# Sequence changes at the interface between an antibody Fv and ZapA

The target was the cell division protein ZapA from Acidobacteriota: MGARSTTTAVEIFGSVYYVRGSDNDGDSLRELASVVDSKMREVAAQVATVDTAKLAVLTALNLADELSRCQKIQEGERDKVREKVRQLTQELQQALRD

The starting binder was an antibody Fv: VH: EVQLVESGGGLVQPGGSLRLSCAASGFSFSLLAMSWVRQAPGKGLEWVSVIYPGGTAFYADSVKGRFTISRHNSKNTLYLQMNSLRAEDTAVYYCARLMPYGGVWGQGTTVTVSS VL: DIVMTQSPSFLSASVGDRVTITCRASQGINDKLAWYQQKPGKAPKLLIYAAELLNSGVPSRFSGSGSGTEFTLTISSLQPEDFATYYCQQYFNPTSYTFGQGTKLEIK

Here is the predicted structure of the unmutated complex.
């Protein structure tokens, strides 16, 4: 099936947006919209007043921060796996000495 | 598939405490707001609490100060700690993703507060 | 909190009837209203969101309308499986997700 452009309706913070994507993206786009909406509502609940554009920027900052932390954790987990493999390799080498 | 499964209901005396759990699967639990909704026998639905992905929480006035919603995102689990229980807290308690997040509900767990 | 008031609280009707249930919000909620159907012993099921949008798999005999403070759910030709309790729920306010008191629809 060739790539066809389809339009998916998503609701984010009280507004409906029509987003173009492939036929396979509809459910994924709605889930991402739900994530953005949930974060926008959380940010809105924490600030006294903002226009929607400022609220969206604050939400984008929060999501960027979470992404940055996720990338750091991911690199740290890769380092822990490398160290465990090194340790197990040394233990196996020791056990093979008779 | 998307599932929400509540547990931890039971019989408890007035003034007692109980903790409910909700196991979530099939969706990005850690990124979405989650709610508790209750229904007393023969009565309507009453929203109890919401918790957002970052842990920010809000409560209905009827439970404020007595109930605490929390989440463990890596375990995909939602909690409701209920303290200072009263007879009027007797209900089926539902775990839910309310609108705008798809309107998905668990099957409920029953809490009975009786002397 | 935004108080949601449903009318009527109880409705008796026959198969084939057109029924209308009303929900009123104590303040404006734009179109951020959902309708749920609940049968005895079951969890609620989403019918309508954004006041008028039909949830996937819901029969077209269900429709919603309204905005601001006044909303209606209409069943154009009542079927045996539609006898249930119906709730409206506002999701305009991010700090409170209040429900109406419910409308019980019974067979005449």
């Amino acid at each position: 099936m060739g790539a066809r452009s389809t339009t998916t309706a998503v609701e984010i913070f009280g507004s409906v947006y029509y987003v173009r994507g492939s036929d396979n993206d509809g459910d994924s786009l709605r889930e991402l919209a739900s994530v953005v909406d949930s974060k926008m509502r959380e940010v809105a609940a924490q600030v006294a007043t903002v226009d929607t554009a400022k609220l969206a920027v604050l939400t984008a900052l929060n999501l960027a921060d979470e992404l940055s932390r996720c990338q750091k954790i991911q690199e740290g987990e890769r380092d822990k796996v490398r160290e465990k493999v090194r340790q197990l390799t040394q233990e196996l080498q020791q056990a093979l000495r008779d | 598939e998307v599932q929400l499964v509540e547990s931890g209901g039971g019989l408890v005396q007035p003034g007692g405490s109980l903790r409910l759990s909700c196991a979530a699967s099939g969706f990005s639990f850690s990124l979405l707001a989650m709610s508790w909704v209750r229904q007393a026998p023969g009565k309507g639905l009453e929203w109890v609490s919401v918790i957002y992905p970052g842990g920010t929480a809000f409560y209905a006035d009827s439970v404020k100060g007595r109930f605490t919603i929390s989440r463990h995102n890596s375990k995909n689990t939602l909690y409701l700690q209920m303290n200072s229980l009263r007879a009027e807290d007797t209900a089926v308690y539902y775990c839910a993703r309310l609108m705008p997040y798809g309107g998905v509900w668990g099957q409920g767990t029953t809490v009975t507060v009786s002397s | 909190d935004i108080v949601m008031t449903q009318s009527p609280s109880f409705l008796s009707a026959s198969v084939g009837d057109r029924v209308t249930i009303t929900c009123r919000a104590s303040q404006g909620i734009n179109d951020k209203l959902a309708w749920y159907q609940q049968k005895p012993g079951k969890a609620p099921k989403l019918l309508i969101y954004a006041a008028e949008l039909l949830n996937s798999g819901v029969p077209s005999r269900f429709s919603g309308s309204g905005s601001g403070t006044e909303f209606t759910l209409t069943i154009s030709s009542l079927q045996p499986e539609d006898f249930a309790t119906y709730y409206c729920q506002q999701y305009f306010n991010p700090t409170s997700y209040t429900f109406g008191q419910g409308t019980k629809l019974e067979i005449k």

The Fv lay along a ZapA helix, its heavy chain covering Ser34, Val35, Asp37, Ser38, Glu42, Ala45 and Gln46. Both chains met at Arg41, and the light chain also reached Glu11, on a strand, and nearby Gly14. Antibody residues are marked HC (heavy) or LC (light) and numbered sequentially along each chain; unmarked residues belong to ZapA. All structures and effects on binding came from computational prediction, and none was measured.

## 1. HC Gly54→Lys + LC Thr95→Glu

This pair was predicted to be damaging, and the starting design remained the parent sequence. HC Gly54, in CDR-H2, had hydrogen-bonded to Glu42 through its backbone, while LC Thr95, in CDR-L3, had only grazed Ala45. The mutant could not be placed reliably on ZapA, so its contacts were unknown and neither change could be singled out.

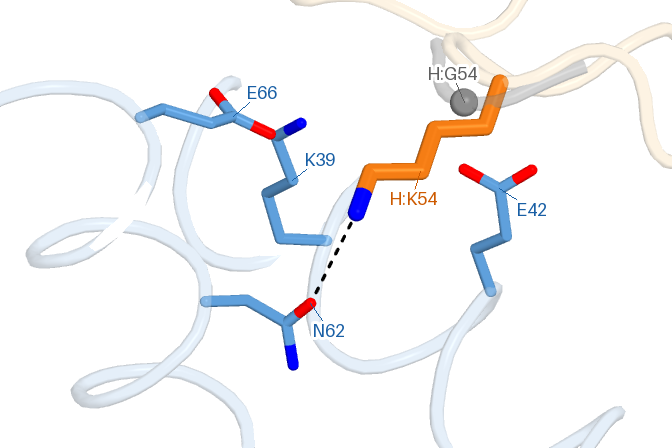
HC Gly54→Lys, with the old residue in gray, the new in orange, and ZapA's Lys39, Glu42, Asn62 and Glu66 in blue. Only one of the repeated predictions is pictured each time, with dashes for its possible hydrogen bonds; only those that persist from model to model count as bonds in the text.

## 2. LC Lys32→Glu

Reversing this CDR-L1 charge was expected to hurt, and the mutant was dropped. The lysine had formed a salt bridge with Glu11 and rested against Gly14, hydrogen-bonding to its backbone. No dependable arrangement emerged for the mutant, but repulsion between the new carboxylate and Glu11 was a plausible cause.

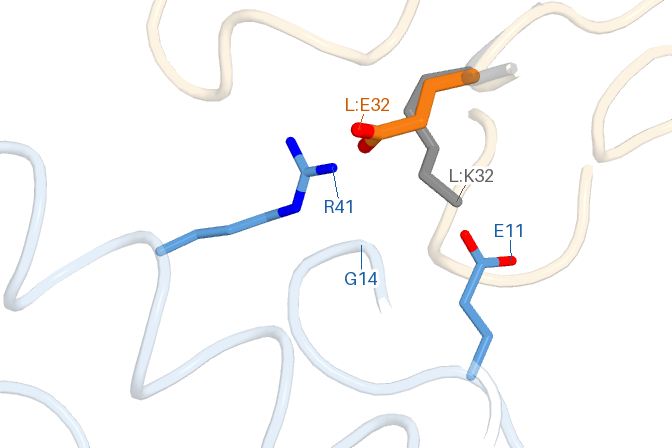
LC Lys32→Glu, superimposed on the parent's pose, with Glu11, Gly14 and Arg41.

## 3. HC Tyr101→Trp + LC Asp31→Ser + LC Thr95→Arg

Together these changes were predicted to boost binding, and the mutant became the parent sequence. In CDR-H3, HC Tyr101 had lain against Asp37 and Ser38, hydrogen-bonding to the former. Tryptophan kept those interactions, spread onto Ser34 and Arg41, and added a hydrogen bond to Ser38. LC Ser31 made no lasting contact but removed a negative charge from beside Glu11. LC Arg95 lay against Ala45 and hydrogen-bonded to its backbone, where threonine had hardly reached.

Elsewhere, HC Arg97 gained a salt bridge with Glu31, and LC Pro94 settled onto Ala45. Broader coverage of the helix and reduced repulsion could both have contributed, although their shares could not be separated.

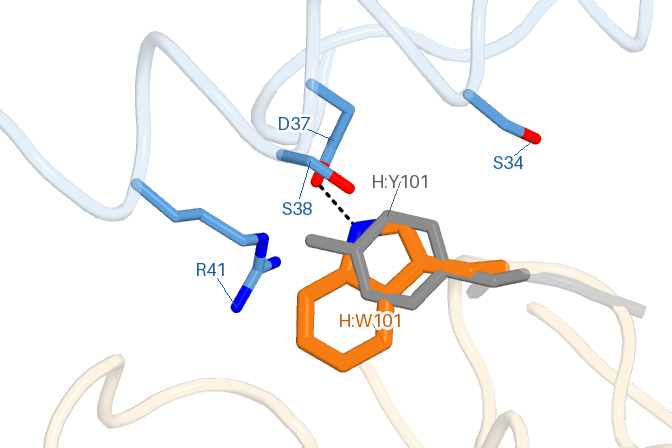
HC Tyr101→Trp with Ser34, Asp37, Ser38 and Arg41.

## 4. HC Pro53→Gly

This CDR-H2 change was predicted to be tolerated, without benefit, so proline stayed. Its ring had rested on Ser38, whereas glycine merely brushed Glu42. The hydrogen bonds from the HC Gly55 backbone to Glu42 and from HC Trp101 to Ser38 also disappeared, suggesting that neither was essential.

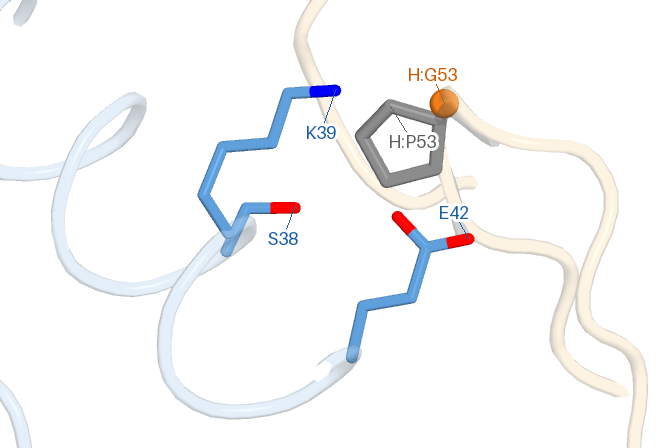
HC Pro53→Gly with Ser38, Lys39 and Glu42.

## 5. HC Gly54→Arg + LC Phe92→Tyr

These changes were expected to make little difference and were not kept. HC Arg54 preserved the backbone hydrogen bond to Glu42 and extended to Asn62, touching and hydrogen-bonding to it. LC residue 92 skimmed Arg41 with either ring. The added contact brought no evident gain, perhaps because ordering a long, flexible side chain has a cost.

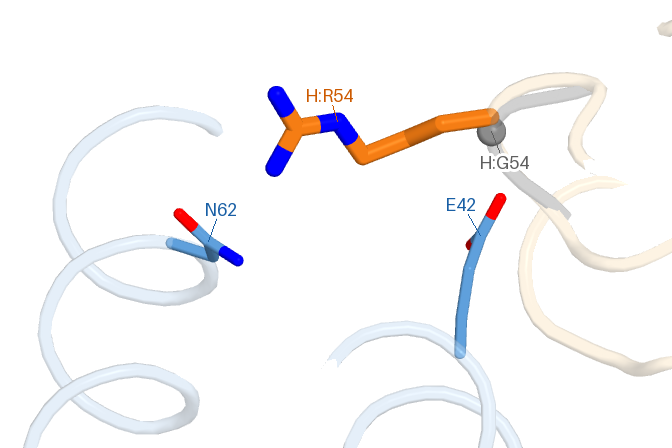
HC Gly54→Arg with Glu42 and Asn62.

## 6. HC Leu32→Ile

This CDR-H1 change was predicted to be advantageous and entered the parent sequence. Both isomers sat against Ser34 and Val35, so the contacts alone did not explain the gain. Isoleucine branches closer to the backbone, which may have fitted the helix surface better or steadied the loop.

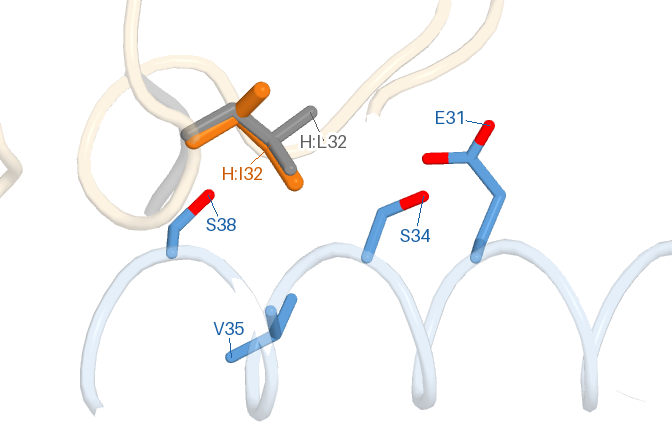
HC Leu32→Ile with Glu31, Ser34, Val35 and Ser38.

## 7. HC Leu31→Val + HC Ile32→Tyr + LC Tyr91→Thr

The combination was predicted to diminish binding and was discarded. HC Val31 still touched Val35 and added a backbone hydrogen bond to Ser38, but HC Tyr32 held only Ser34, losing Val35. LC Thr91 retained the backbone hydrogen bond to Arg41.

The effects spread further. HC Trp101 reached Arg30 and LC Lys32 hydrogen-bonded to the Phe13 backbone, while HC Gly55 lost its bond to Glu42, HC Arg97 its salt bridge with Glu31, and HC Pro100 its packing against Arg41. A bulky ring at HC position 32 might have shifted the fit, though that change was not isolated.

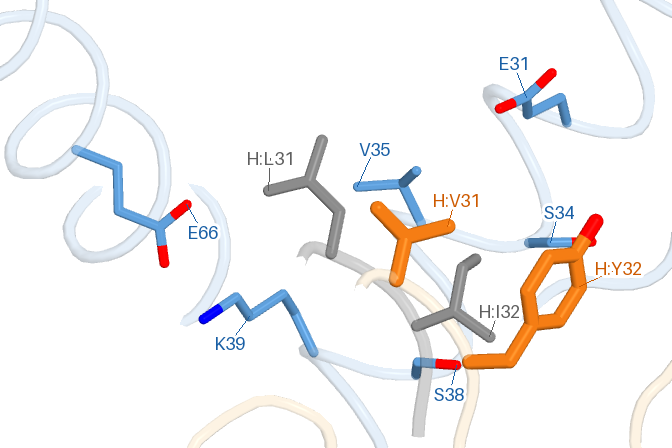
HC Ile32→Tyr + HC Leu31→Val with Glu31, Ser34, Val35, Ser38, Lys39 and Glu66.

## 8. HC Met99→Thr + LC Lys32→Ala

Shortening these side chains was expected to help, and both changes were carried forward. HC residue 99, in CDR-H3, had no persistent contact before or after. LC Lys32, by now without its Glu11 salt bridge, had still touched Gly14 and hydrogen-bonded to its backbone. Alanine gave that up, and HC Pro100 lost contact with Asp37.

These losses did not account for the improvement. The lysine was evidently dispensable in this setting, however, which suggested that mutant 2 had suffered chiefly from the introduced acid.

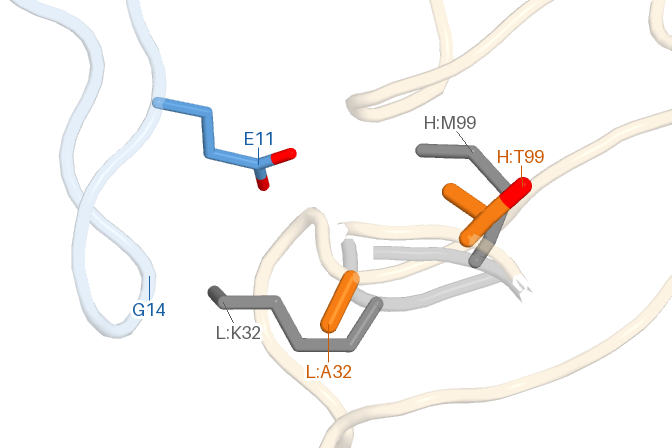
LC Lys32→Ala + HC Met99→Thr with Glu11 and Gly14.

## 9. HC Gly54→Leu + HC Thr56→Val + LC Leu53→Val

This mutant was predicted to be severely damaging, leaving the parent sequence unchanged. HC Thr56 had hydrogen-bonded to Glu42 and Gln46, with its backbone also bonding to Glu42. Valine, similar in shape but lacking the hydroxyl, still touched both residues but made none of those bonds. HC Leu54 kept its backbone bond to Glu42 and added packing there, while LC Val53, in CDR-L2, scarcely reached Val16, on which leucine had rested.

Leaving Glu42 and Gln46 against a nonpolar side chain was a likely cost, but the other changes may have shared the blame.

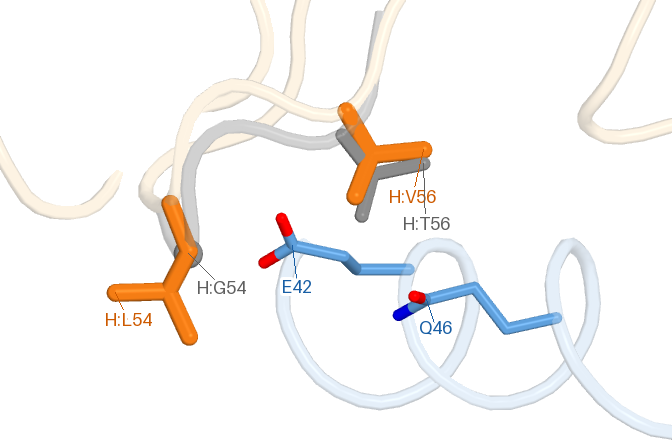
HC Thr56→Val + HC Gly54→Leu with Glu42 and Gln46.

## 10. HC Phe27→Ile + HC Tyr52→Trp + LC Arg95→His

These changes were expected to hurt badly and were rejected. HC Phe27 had only brushed Glu31, but HC Tyr52 had lain across Arg41 and Glu42, and LC Arg95 had held Ala45 by packing and a hydrogen bond to its backbone. The mutant yielded no trustworthy complex. Crowding by tryptophan and the shorter reach of histidine therefore remained conjectures.

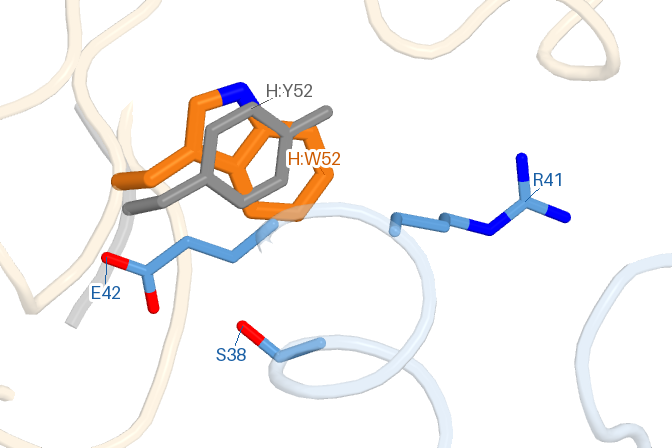
HC Tyr52→Trp with Ser38, Arg41 and Glu42.

## 11. LC Tyr97→Lys

Lysine at this CDR-L3 position was predicted to diminish binding, so tyrosine was retained. A hydrogen bond to Arg41 gave way to a positive charge beside that same arginine, and HC Pro100 lost its packing there too. Repulsion probably unsettled the spot where the antibody chains converged.

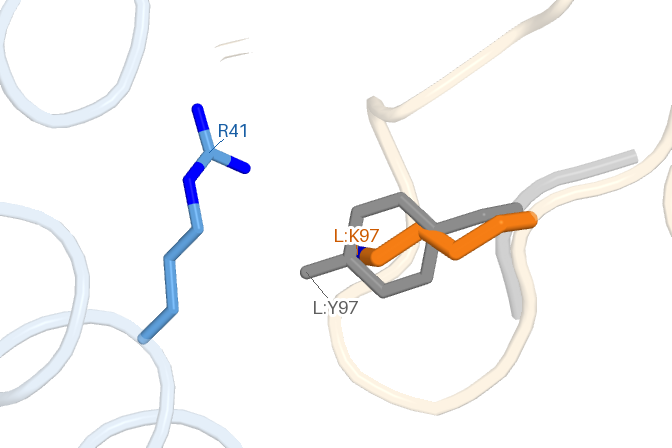
LC Tyr97→Lys with Arg41.

## 12. LC Tyr91→Phe + LC Arg95→Ser

This CDR-L3 pair was predicted to be highly damaging and was not adopted. LC Tyr91 had by this stage come to lie against Glu11 and hydrogen-bond to it; phenylalanine kept only the backbone bond to Arg41. LC Ser95 lost the arginine's hold on Ala45.

CDR-H3 also rearranged its contacts. HC Pro100 left Arg41 for Glu11 and Asp37, while HC Trp101 gained Val10 but lost its packing and hydrogen bond with Asp37. The tyrosine hydroxyl, the arginine's reach, or both may have helped keep the Fv in register.

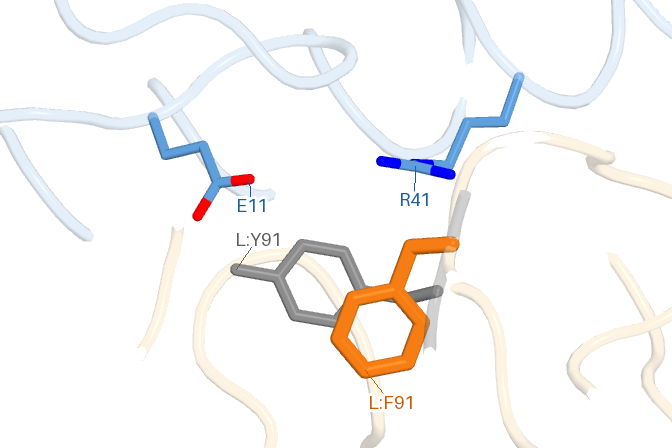
LC Tyr91→Phe with Glu11 and Arg41.

## 13. HC Ser28→Gly

This CDR-H1 change was predicted to be neutral, and the parent sequence stood. Either residue made only glancing contact with Glu31, consistent with a peripheral position whose side chain contributed little.

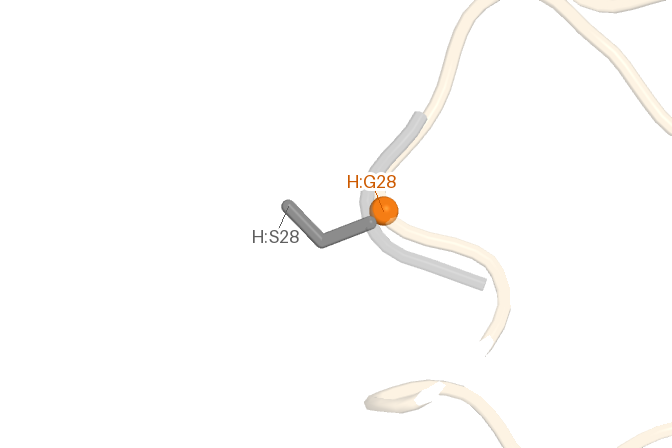
HC Ser28→Gly, with no ZapA residue near enough to be drawn.

## 14. HC Arg97→Tyr + LC Pro94→Lys

The pair was predicted to diminish binding sharply and was set aside. HC Arg97 had supplied the salt bridge to Glu31, and LC Pro94 had nestled against Arg41 and Ala45. The mutant's position on ZapA was too uncertain to assign contacts. Losing the charge pair, freeing a proline-constrained loop and bringing lysine near Arg41 were all possible causes.

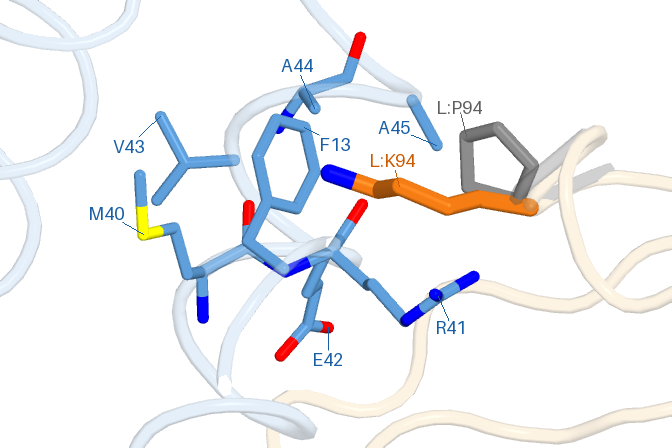
LC Pro94→Lys, superimposed on the parent's pose, with Phe13 and the stretch from Met40 to Ala45.

## 15. HC Ile32→Ala

This truncation was expected to hurt, and isoleucine stayed. Alanine no longer maintained contact with Ser34 or Val35. Ser38 also lost its hydrogen bonds with HC Trp101 and the HC Ala33 backbone, bonding to the HC Leu31 backbone instead. Isoleucine's bulk thus seemed both to cover the helix and to position its neighbours.

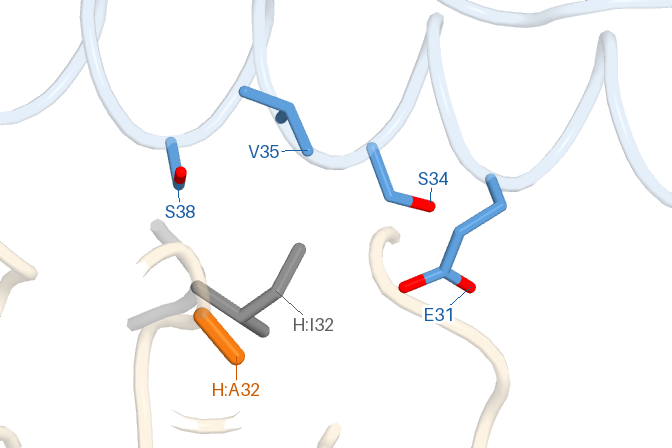
HC Ile32→Ala with Glu31, Ser34, Val35 and Ser38.

## 16. HC Gly55→Tyr

This CDR-H2 change was predicted to be tolerated but offered no gain and was not kept. The hydrogen bond to Glu42 survived, as a backbone interaction can when the side chain changes. LC Tyr97 lost its bond to Arg41 without apparent penalty, hinting that mutant 11 had suffered more from the added charge than from the missing bond.

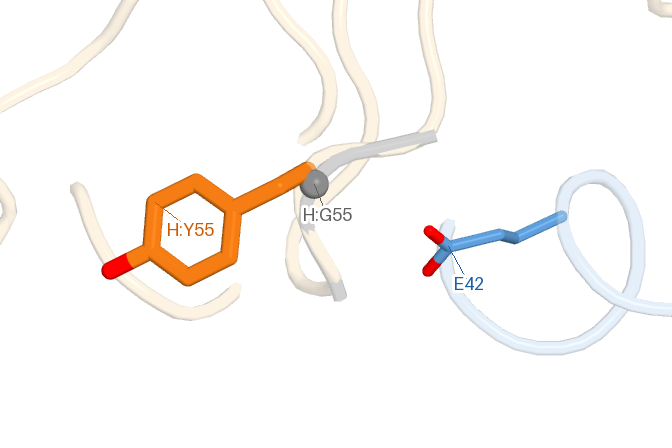
HC Gly55→Tyr with Glu42.

## The resulting design and what ZapA asks of a binder

The best design was mutant 8, which carried HC Leu32→Ile + HC Met99→Thr + HC Tyr101→Trp + LC Asp31→Ser + LC Lys32→Ala + LC Thr95→Arg. It was predicted to bind far better than the starting Fv, and its interface was modelled with confidence.

Its sequence was: VH: EVQLVESGGGLVQPGGSLRLSCAASGFSFSLIAMSWVRQAPGKGLEWVSVIYPGGTAFYADSVKGRFTISRHNSKNTLYLQMNSLRAEDTAVYYCARLTPWGGVWGQGTTVTVSS VL: DIVMTQSPSFLSASVGDRVTITCRASQGINSALAWYQQKPGKAPKLLIYAAELLNSGVPSRFSGSGSGTEFTLTISSLQPEDFATYYCQQYFNPRSYTFGQGTKLEIK

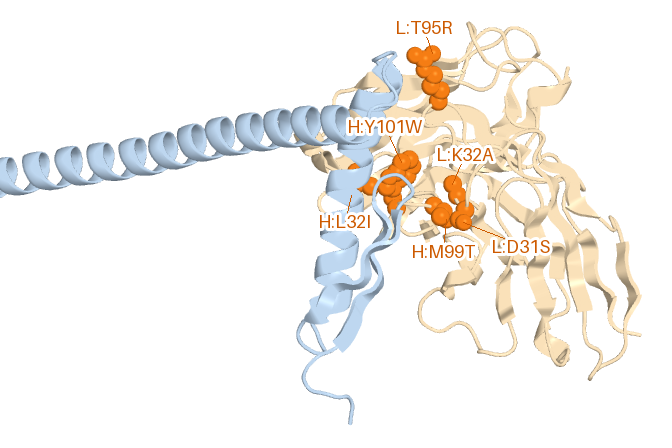
The whole final complex, with ZapA in pale blue, the Fv in pale orange and side chains that differ from the start as orange spheres.

The predictions favored a binder that followed the helix from Glu31 to Gln46. The clearest preference was for a medium-sized aliphatic residue at HC position 32, against Ser34 and Val35, where isoleucine outdid both leucine and alanine. Evidence from combined changes pointed to a broad, hydrogen-bonding aromatic at HC position 101 over Asp37 and Ser38, and to hydroxyls at HC Thr56 for Glu42 and Gln46 and at LC Tyr91 for Glu11. It also supported long basic side chains at either end, with HC Arg97 meeting Glu31 and LC Arg95 reaching the Ala45 backbone.

Around Arg41, the predictions favored keeping HC Tyr52 and LC Pro94, though neither was changed alone, and avoiding a positive charge at LC position 97. Near Glu11, they favored small neutral residues at LC positions 31 and 32 and disfavored an acid at the latter. HC positions 28, 53 and 55 accepted the substitutions tried without improving, and extra contacts did not by themselves mean better predicted binding.